Client: How does a small helical protein grip a site where greasy side chains lie among polar groups and exposed backbone? The target is a flavodoxin domain-containing protein from Lactococcus lactis.

Target sequence: MRTLIAYAGKTGNTAKCARKLAIHLNQVTLVDLNAEVVNPKDFDAVIVASPVYSHKFERSVGSFLKKYQEILQTKPFAAFVTMVEYDSFTKVIKKEIAEPLRKKAVAIANFGGEVNNSTPFN

Starting minibinder, 66 residues: MTDYEKIAEEMKKYIEEGKKKGLTPEQIYEKYKDKFEKIGKKYGIENVKSKKWKIFVSIQIIKYGL

Structure prediction before any mutation:
Amino acid sequence: MRTLIAYAGKTGNTAKCARKLAIHLNQVTLVDLNAEVVNPKDFDAVIVASPVYSHKFERSVGSFLKKYQEILQTKPFAAFVTMVEYDSFTKVIKKEIAEPLRKKAVAIANFGGEVNNSTPFN
Amino acid sequence: MTDYEKIAEEMKKYIEEGKKKGLTPEQIYEKYKDKFEKIGKKYGIENVKSKKWKIFVSIQIIKYGL
Repeated sequence: MRTLIAYAGKTGNTAKCARKLAIHLNQVTLVDLNAEVVNPKDFDAVIVASPVYSHKFERSVGSFLKKYQEILQTKPFAAFVTMVEYDSFTKVIKKEIAEPLRKKAVAIANFGGEVNNSTPFN
Repeated sequence: MTDYEKIAEEMKKYIEEGKKKGLTPEQIYEKYKDKFEKIGKKYGIENVKSKKWKIFVSIQIIKYGL
């Protein structure tokens, strides 16, 4: 069973977190959406990840979500962001991920900023 | 708090315990996976062997181990 982790941010905290997650999960294909094209149809599960600047996902991640919303709704789906502005997390997720995907997602998480604290999500 | 948020909160203490002991994410998963599965079942997760469950657990391990 193959999992796609589609992320943006060549050298950022998002890429670092995506690589950590990929090692743990096995059978993962990592794709930087700023560098490569990928069709989620070819995968059994999909995880998307983005840094958040100015309350928005990276454009490539936002475009990926819009383009493939119907396919993503048919598969196990999860998302994470790396953002320091924790109070805005829910608002950004509601804006950037359509409600059908949000409701079915197995997890949507904020992994926090570069400083890597273990502050609980609450 | 949703059932998934409750599951994550109960898992957090085990994940933080493992991190304090210097365990890697893979070691945390192997050490505590039976406890995580028991927590999942407590809150109504039907299949704790599924890809969905593994993805959920893995995200929590990375989140609280950062």

Consultant: It has to cover the hydrophobic surface without depriving polar groups of partners. This binder mainly uses its third helix, laid across target residues such as Leu21, Leu25, Ile47 and Phe111. Every structure and change in binding here is computed, not measured. Each design is compared with the parent, the best design so far.

Client: Take binder Ile59 to Glu with Leu66 to Phe. Ile59, in the third helix, meets target Leu21, Ala107 and Phe111, while the terminal Leu66 touches target Cys17 and Phe111.

Consultant: Predicted affinity decreases sharply, and the starting design remains the parent. No reliable binding arrangement emerges. Burying a carboxylate among hydrophobic residues is a likely cause, but the two mutations cannot be judged separately.

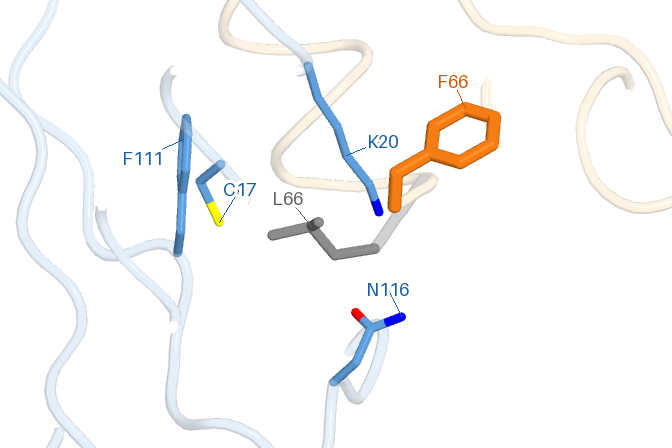
Leu66 to Phe, laid onto the parent's pose near target Cys17 and Phe111, with the old side chain gray, the new one orange and target residues blue. These views use one predicted model apiece and draw its polar contacts as dashes; the text counts only contacts that most of the models share.

Client: What about Lys51 to Arg? This third-helix lysine rests against target Met1 and hydrogen-bonds to Thr3.

Consultant: The design ranks better and becomes the parent. Arg51 keeps those contacts and adds hydrogen bonds to the backbone of target Leu25 and Asn26. Its broad guanidinium group probably reaches acceptors that lysine cannot engage together.

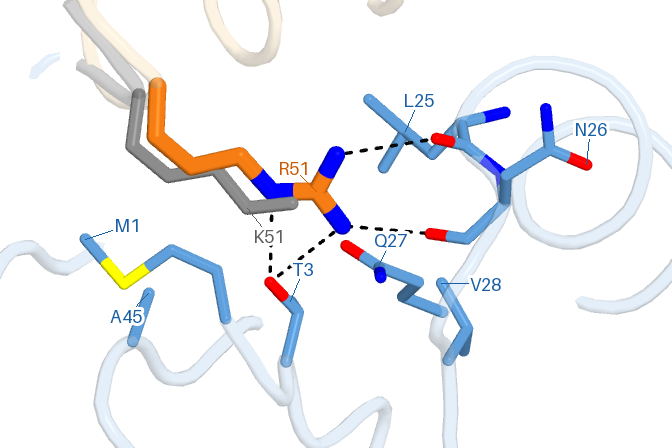
Lys51 to Arg, with target Met1, Thr3, Leu25 and Asn26.

Client: And Leu66 to Arg? In this parent, the leucine touches target Phe111.

Consultant: It is predicted to be tolerated, with no real gain, so leucine stays. Arginine lies against Phe111 and hydrogen-bonds to its backbone. That bond may only repay the cost of displacing water.

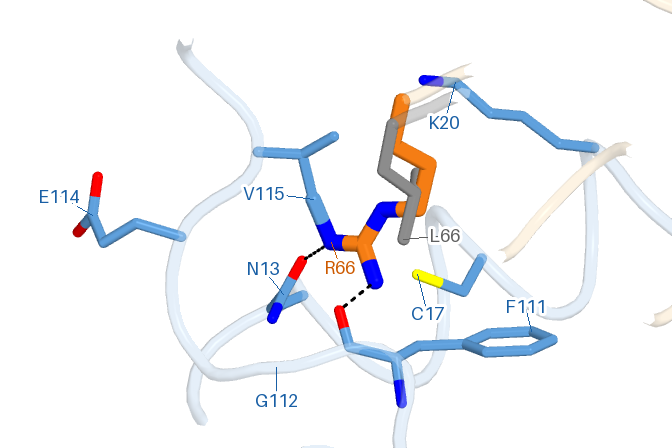
Leu66 to Arg, near target Cys17, Lys20 and Phe111.

Client: Binder Lys63, late in the third helix, also leans on target Phe111. How does Lys63 to Met fare?

Consultant: Predicted binding is weaker, and the mutation is dropped. Methionine still meets Phe111, so the contacts don't explain the loss. Perhaps lysine's charged tip suits this spot better.

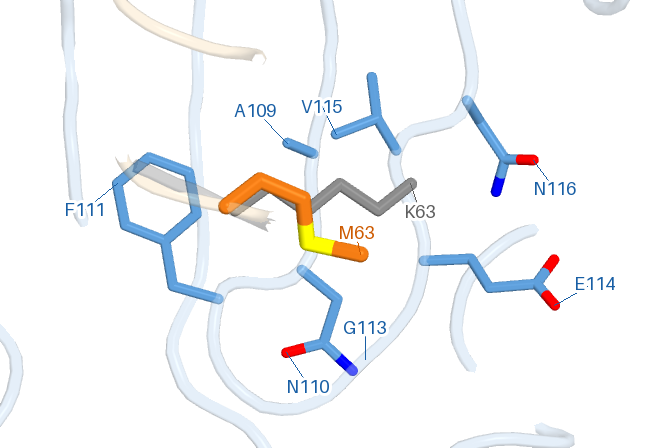
Lys63 to Met, beside target Asn110 and Phe111.

Client: What of Lys52 to Arg, where the binder's third helix sits against target Pro76 and Val106?

Consultant: The ranking is essentially unchanged, and the parent keeps lysine. Arginine touches the same residues, apparently finding no extra partner for its larger head.

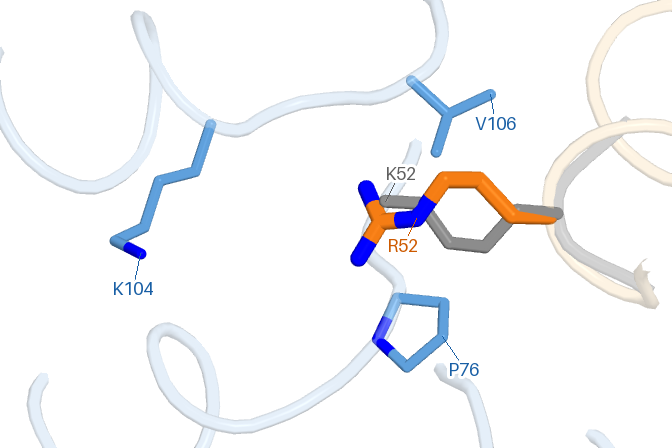
Lys52 to Arg, with target Pro76 and Val106.

Client: Gln60, on the same helix, only grazes target Ala107. What happens with Gln60 to Tyr?

Consultant: The modelled interface improves, and Tyr60 is carried forward. It settles against target Ala109, whose small side chain plausibly leaves room for a ring. Binder Lys63 also gains a hydrogen bond to the backbone of target Asn110, while binder Ser58 loses its packing against target His24 and Leu25, so the effect may extend beyond the ring.

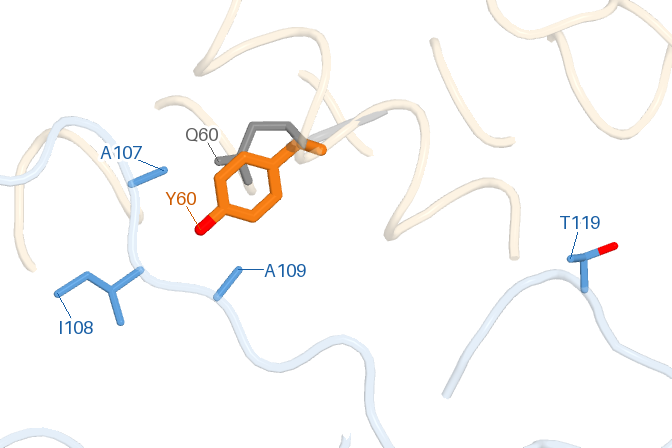
Gln60 to Tyr, beside target Ala107, Ile108 and Ala109.

Client: Consider Ile62 to Val. This third-helix isoleucine contacts target Lys20, Leu21 and Phe111.

Consultant: Predicted affinity holds about level, and Ile62 stays. Valine reaches the same partners, suggesting that isoleucine's extra carbon contributes little here.

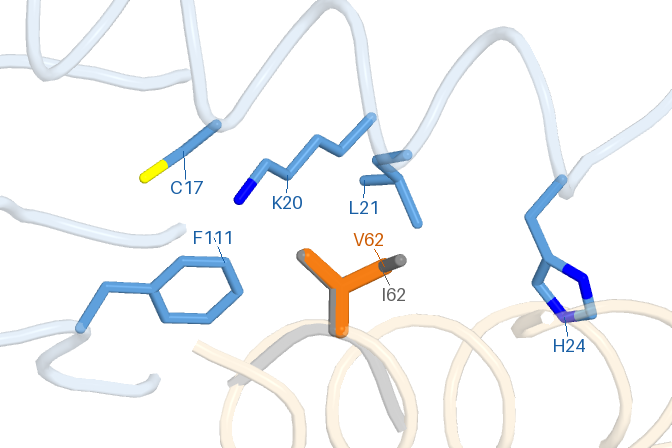
Ile62 to Val, among target Lys20, Leu21 and Phe111.

Client: How about Arg51 to Lys with Tyr64 to His? Arg51 now hydrogen-bonds to target Thr3 and the backbone of Leu25, Asn26 and Gln27, and rests on Leu25. Tyr64, in the third helix, has no lasting target contact.

Consultant: This design ranks worse and is set aside. Lys51 keeps the Thr3 bond and touches target Ala45, but the backbone bonds disappear, and binder Ile55, Ile59 and Tyr60 lose some packing. Given the earlier gain from arginine, its removal probably matters, although His64 may contribute.

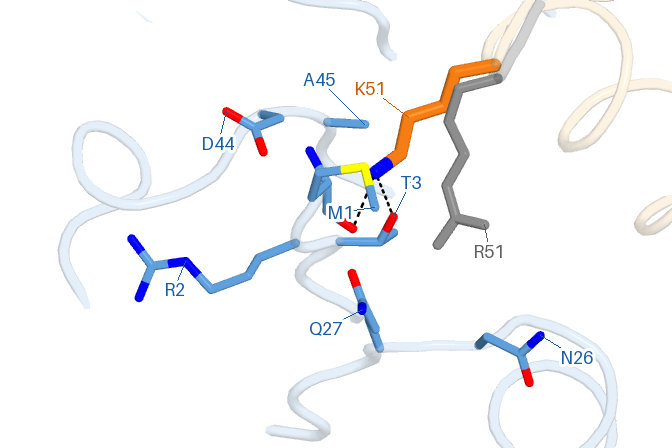
Arg51 to Lys, with target Thr3, Asn26, Gln27 and Ala45.

Client: What about Gly40 to Ala with Leu66 to Arg? Gly40, in the second helix, makes no steady contact, and Leu66 currently touches target Cys17 and Phe111.

Consultant: Predicted affinity increases, and both mutations enter the parent. Arg66 lies along target Cys17, Lys20 and Phe111 and hydrogen-bonds to the Phe111 backbone. Ala40 has no steady target partner but may stabilize its helix, as alanine often does in place of glycine. Arg66 alone is neutral in an earlier parent and Ala40 is never tried alone, so the credit belongs to the pair.

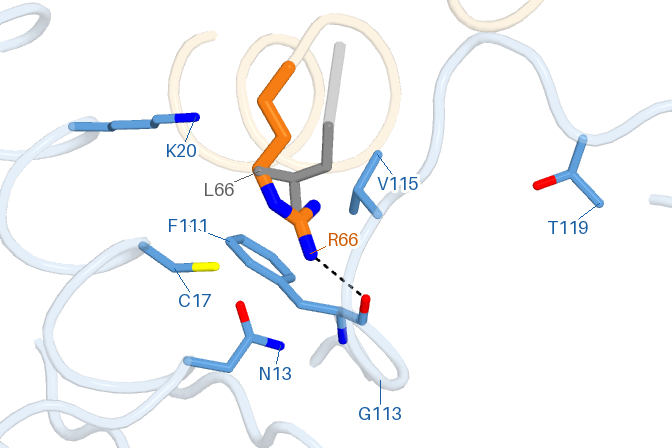
Leu66 to Arg, with target Asn13, Cys17, Lys20 and Phe111.

Client: Next is Glu26 to Val with Lys63 to Pro. Binder Glu26, in the second helix, just brushes target His24. Lys63 touches target Phe111 and bonds to the Asn110 backbone.

Consultant: The pair is predicted to be severely damaging, and neither is kept. Val26 still skims His24, and Pro63 meets Phe111 without the Asn110 bond. Binder Arg51, Tyr60 and Arg66 also lose contacts. Proline lacks a backbone NH and may distort the helix, though its effect isn't isolated.

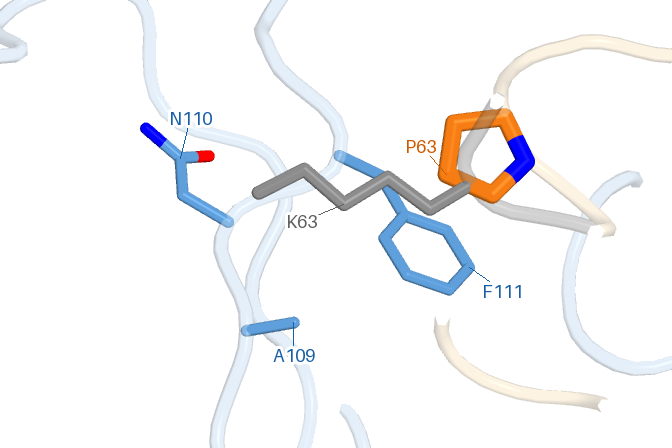
Lys63 to Pro, near target Ala109, Asn110 and Phe111.

Client: And Tyr60 to Phe, where the binder's ring rests on target Ala109?

Consultant: Predicted binding is weaker, so tyrosine stays. Phe60 still covers Ala109, and binder Phe56 gains contact with target Val106. The hydroxyl seems useful, but the contacts don't reveal why.

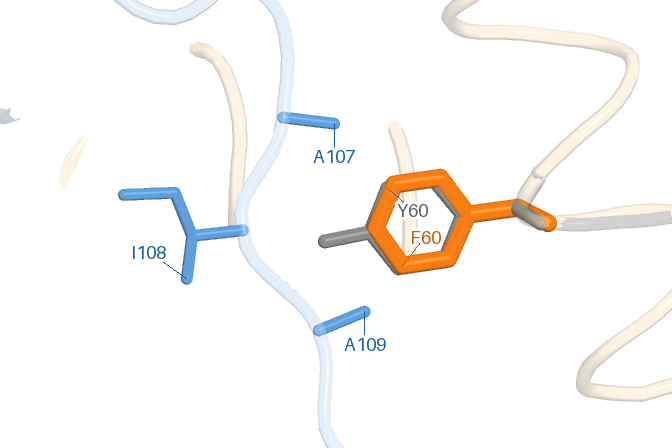
Tyr60 to Phe, beside target Ala107, Ile108 and Ala109.

Client: Binder Ile55, in the third helix, nestles against target Leu25 and Ile47. What does Ile55 to His do?

Consultant: The modelled interface deteriorates greatly, and the parent stands. His55 touches target Met1 and Leu25 as the whole binder shifts. Binder Tyr4, Glu5 and Ile45 pick up contacts, but Arg51 loses its bonds to target Thr3 and Leu25, and binder Tyr29 leaves target His24. A polar ring probably fits this hydrophobic patch poorly.

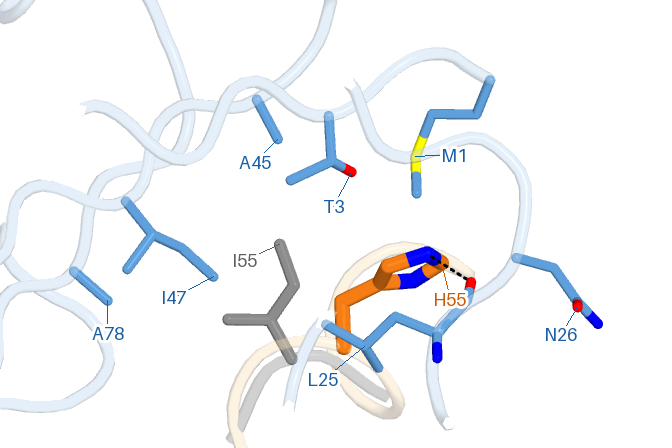
Ile55 to His, with target Met1, Leu25 and Ile47.

Client: Take Ser58 to Val with Arg66 to Ile. Ser58, in the third helix, hydrogen-bonds to target His24. Arg66 contacts target Cys17, Lys20 and Phe111, including the backbone bond.

Consultant: It ranks far worse, and both are discarded. Val58 meets target Leu21 and Leu25, while Ile66 touches only Phe111. Neither side chain can hydrogen-bond, and binder Tyr29, Lys52 and Tyr60 lose packing too. Giving up polar partners is a plausible cost, but each mutation's share is unknown.

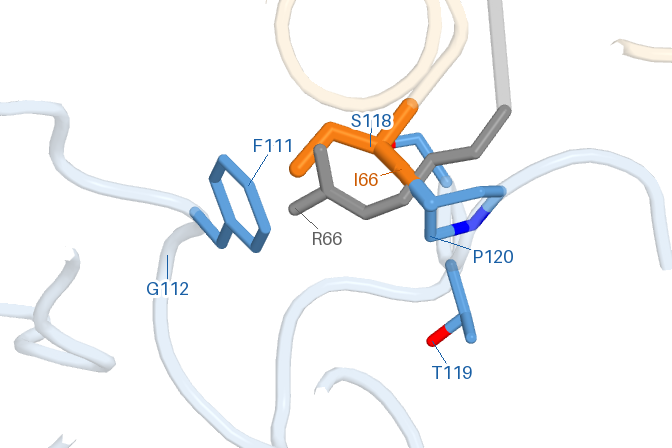
Arg66 to Ile, with the old binder laid onto the new pose near target Phe111 and Gly112.

Client: How does Ile55 to Glu fare, replacing the side chain against target Leu25 and Ile47?

Consultant: Predicted affinity decreases steeply, so the parent is unchanged. The binder has no dependable placement, probably because a carboxylate would have to shed water in a largely nonpolar setting.

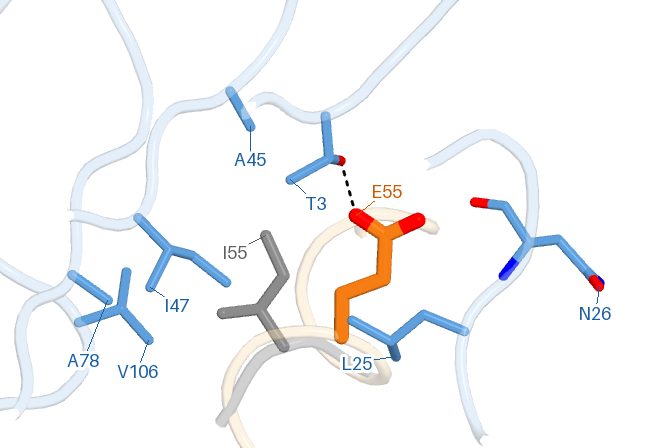
Ile55 to Glu, near target Leu25, Ile47 and Ala78.

Client: What about Lys63 to Trp? The lysine still lies on target Phe111 and bonds to the Asn110 backbone.

Consultant: That is predicted to be highly damaging, and lysine is retained. The complex is too uncertain for new contacts to be described. A rigid indole may be too bulky, and like methionine and proline it lacks lysine's charged tip.

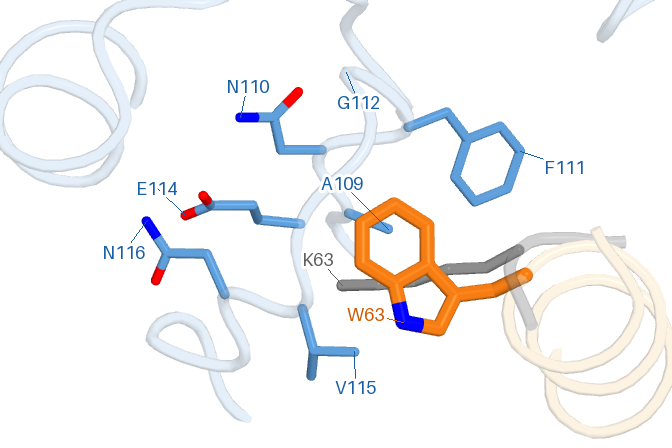
Lys63 to Trp, with target Asn110, Phe111 and Val115.

Client: And Ile55 to Phe, at the contact with target Leu25 and Ile47?

Consultant: Predicted binding is much weaker, so isoleucine stays. The ring keeps those partners and adds target Thr3, Pro76, Ala78 and Val106, but binder Arg51 loses its bonds to target Thr3, Leu25 and Asn26. The added bulk seems to gain packing at the expense of the neighboring polar network.

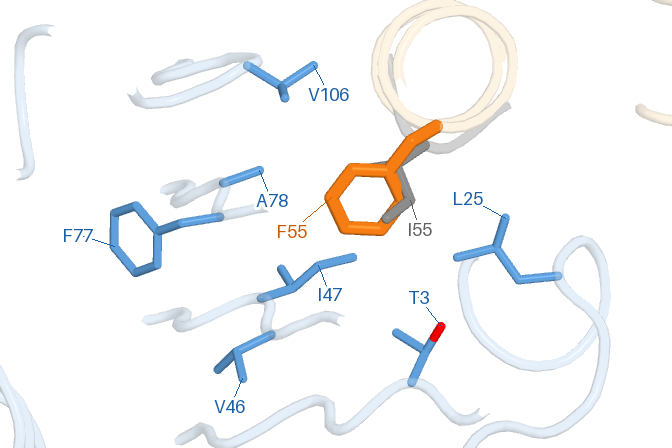
Ile55 to Phe, among target Thr3, Leu25, Ile47 and Val106.

Client: What of Ile55 to Leu, an isomer of the residue touching target Leu25 and Ile47?

Consultant: The design ranks worse and is not kept. Leu55 leaves Leu25 and contacts target Ile47, Pro76, Phe77, Ala78 and Val106. Binder Phe56 and Ile59 gain packing, yet Arg51 loses its bonds to the target backbone. With size unchanged, the position of the branch probably matters to how the helix sits.

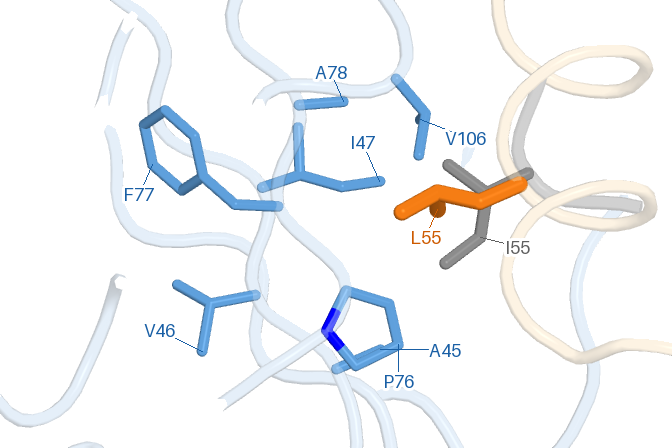
Ile55 to Leu, with target Ile47, Pro76, Phe77, Ala78 and Val106.

Client: Which design is best overall?

Consultant: The one combining Gly40 to Ala, Lys51 to Arg, Gln60 to Tyr and Leu66 to Arg. It ranks far better than the start, and its interface is predicted with confidence.

Final sequence: MTDYEKIAEEMKKYIEEGKKKGLTPEQIYEKYKDKFEKIAKKYGIENVKSRKWKIFVSIYIIKYGR

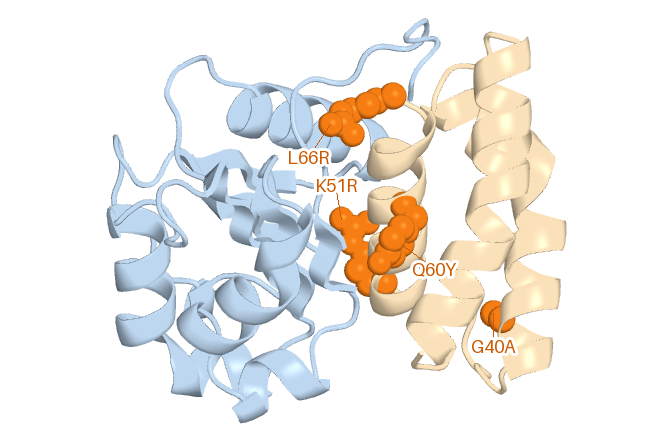
The whole final complex, with the target pale blue, the binder pale orange and side chains that differ from the start as orange spheres.

Client: So what does this target want from a binder?

Consultant: The predictions favor a helix with a compact hydrophobic center and hydrogen bonds to the target backbone at both ends. In the center, binder Ile55 meets target Leu25 and Ile47, while binder Ile59 and Ile62 cover target Leu21 and Phe111. Position 55 prefers isoleucine to every replacement tried, whereas 62 tolerates valine. Alongside, binder Tyr60 outranks glutamine and phenylalanine against target Ala109, and binder Tyr29, Ser58 and Ile61 engage target His24.

At one end, the predictions favor binder Arg51 for target Thr3 and the backbone from Leu25 to Gln27, with lysine or arginine at 52. At the other, they favor binder Lys63 at the target's Asn110 backbone and, together with Ala40, binder Arg66 at the target's Phe111 backbone.

They disfavor charged, polar or bulky residues at 55, and methionine or tryptophan at 63. Paired mutations also caution, less directly, against charge at 59, proline within the helix, and hydrophobic replacements at 58 and 66. Extra packing is not favored when it costs the hydrogen bonds around Arg51.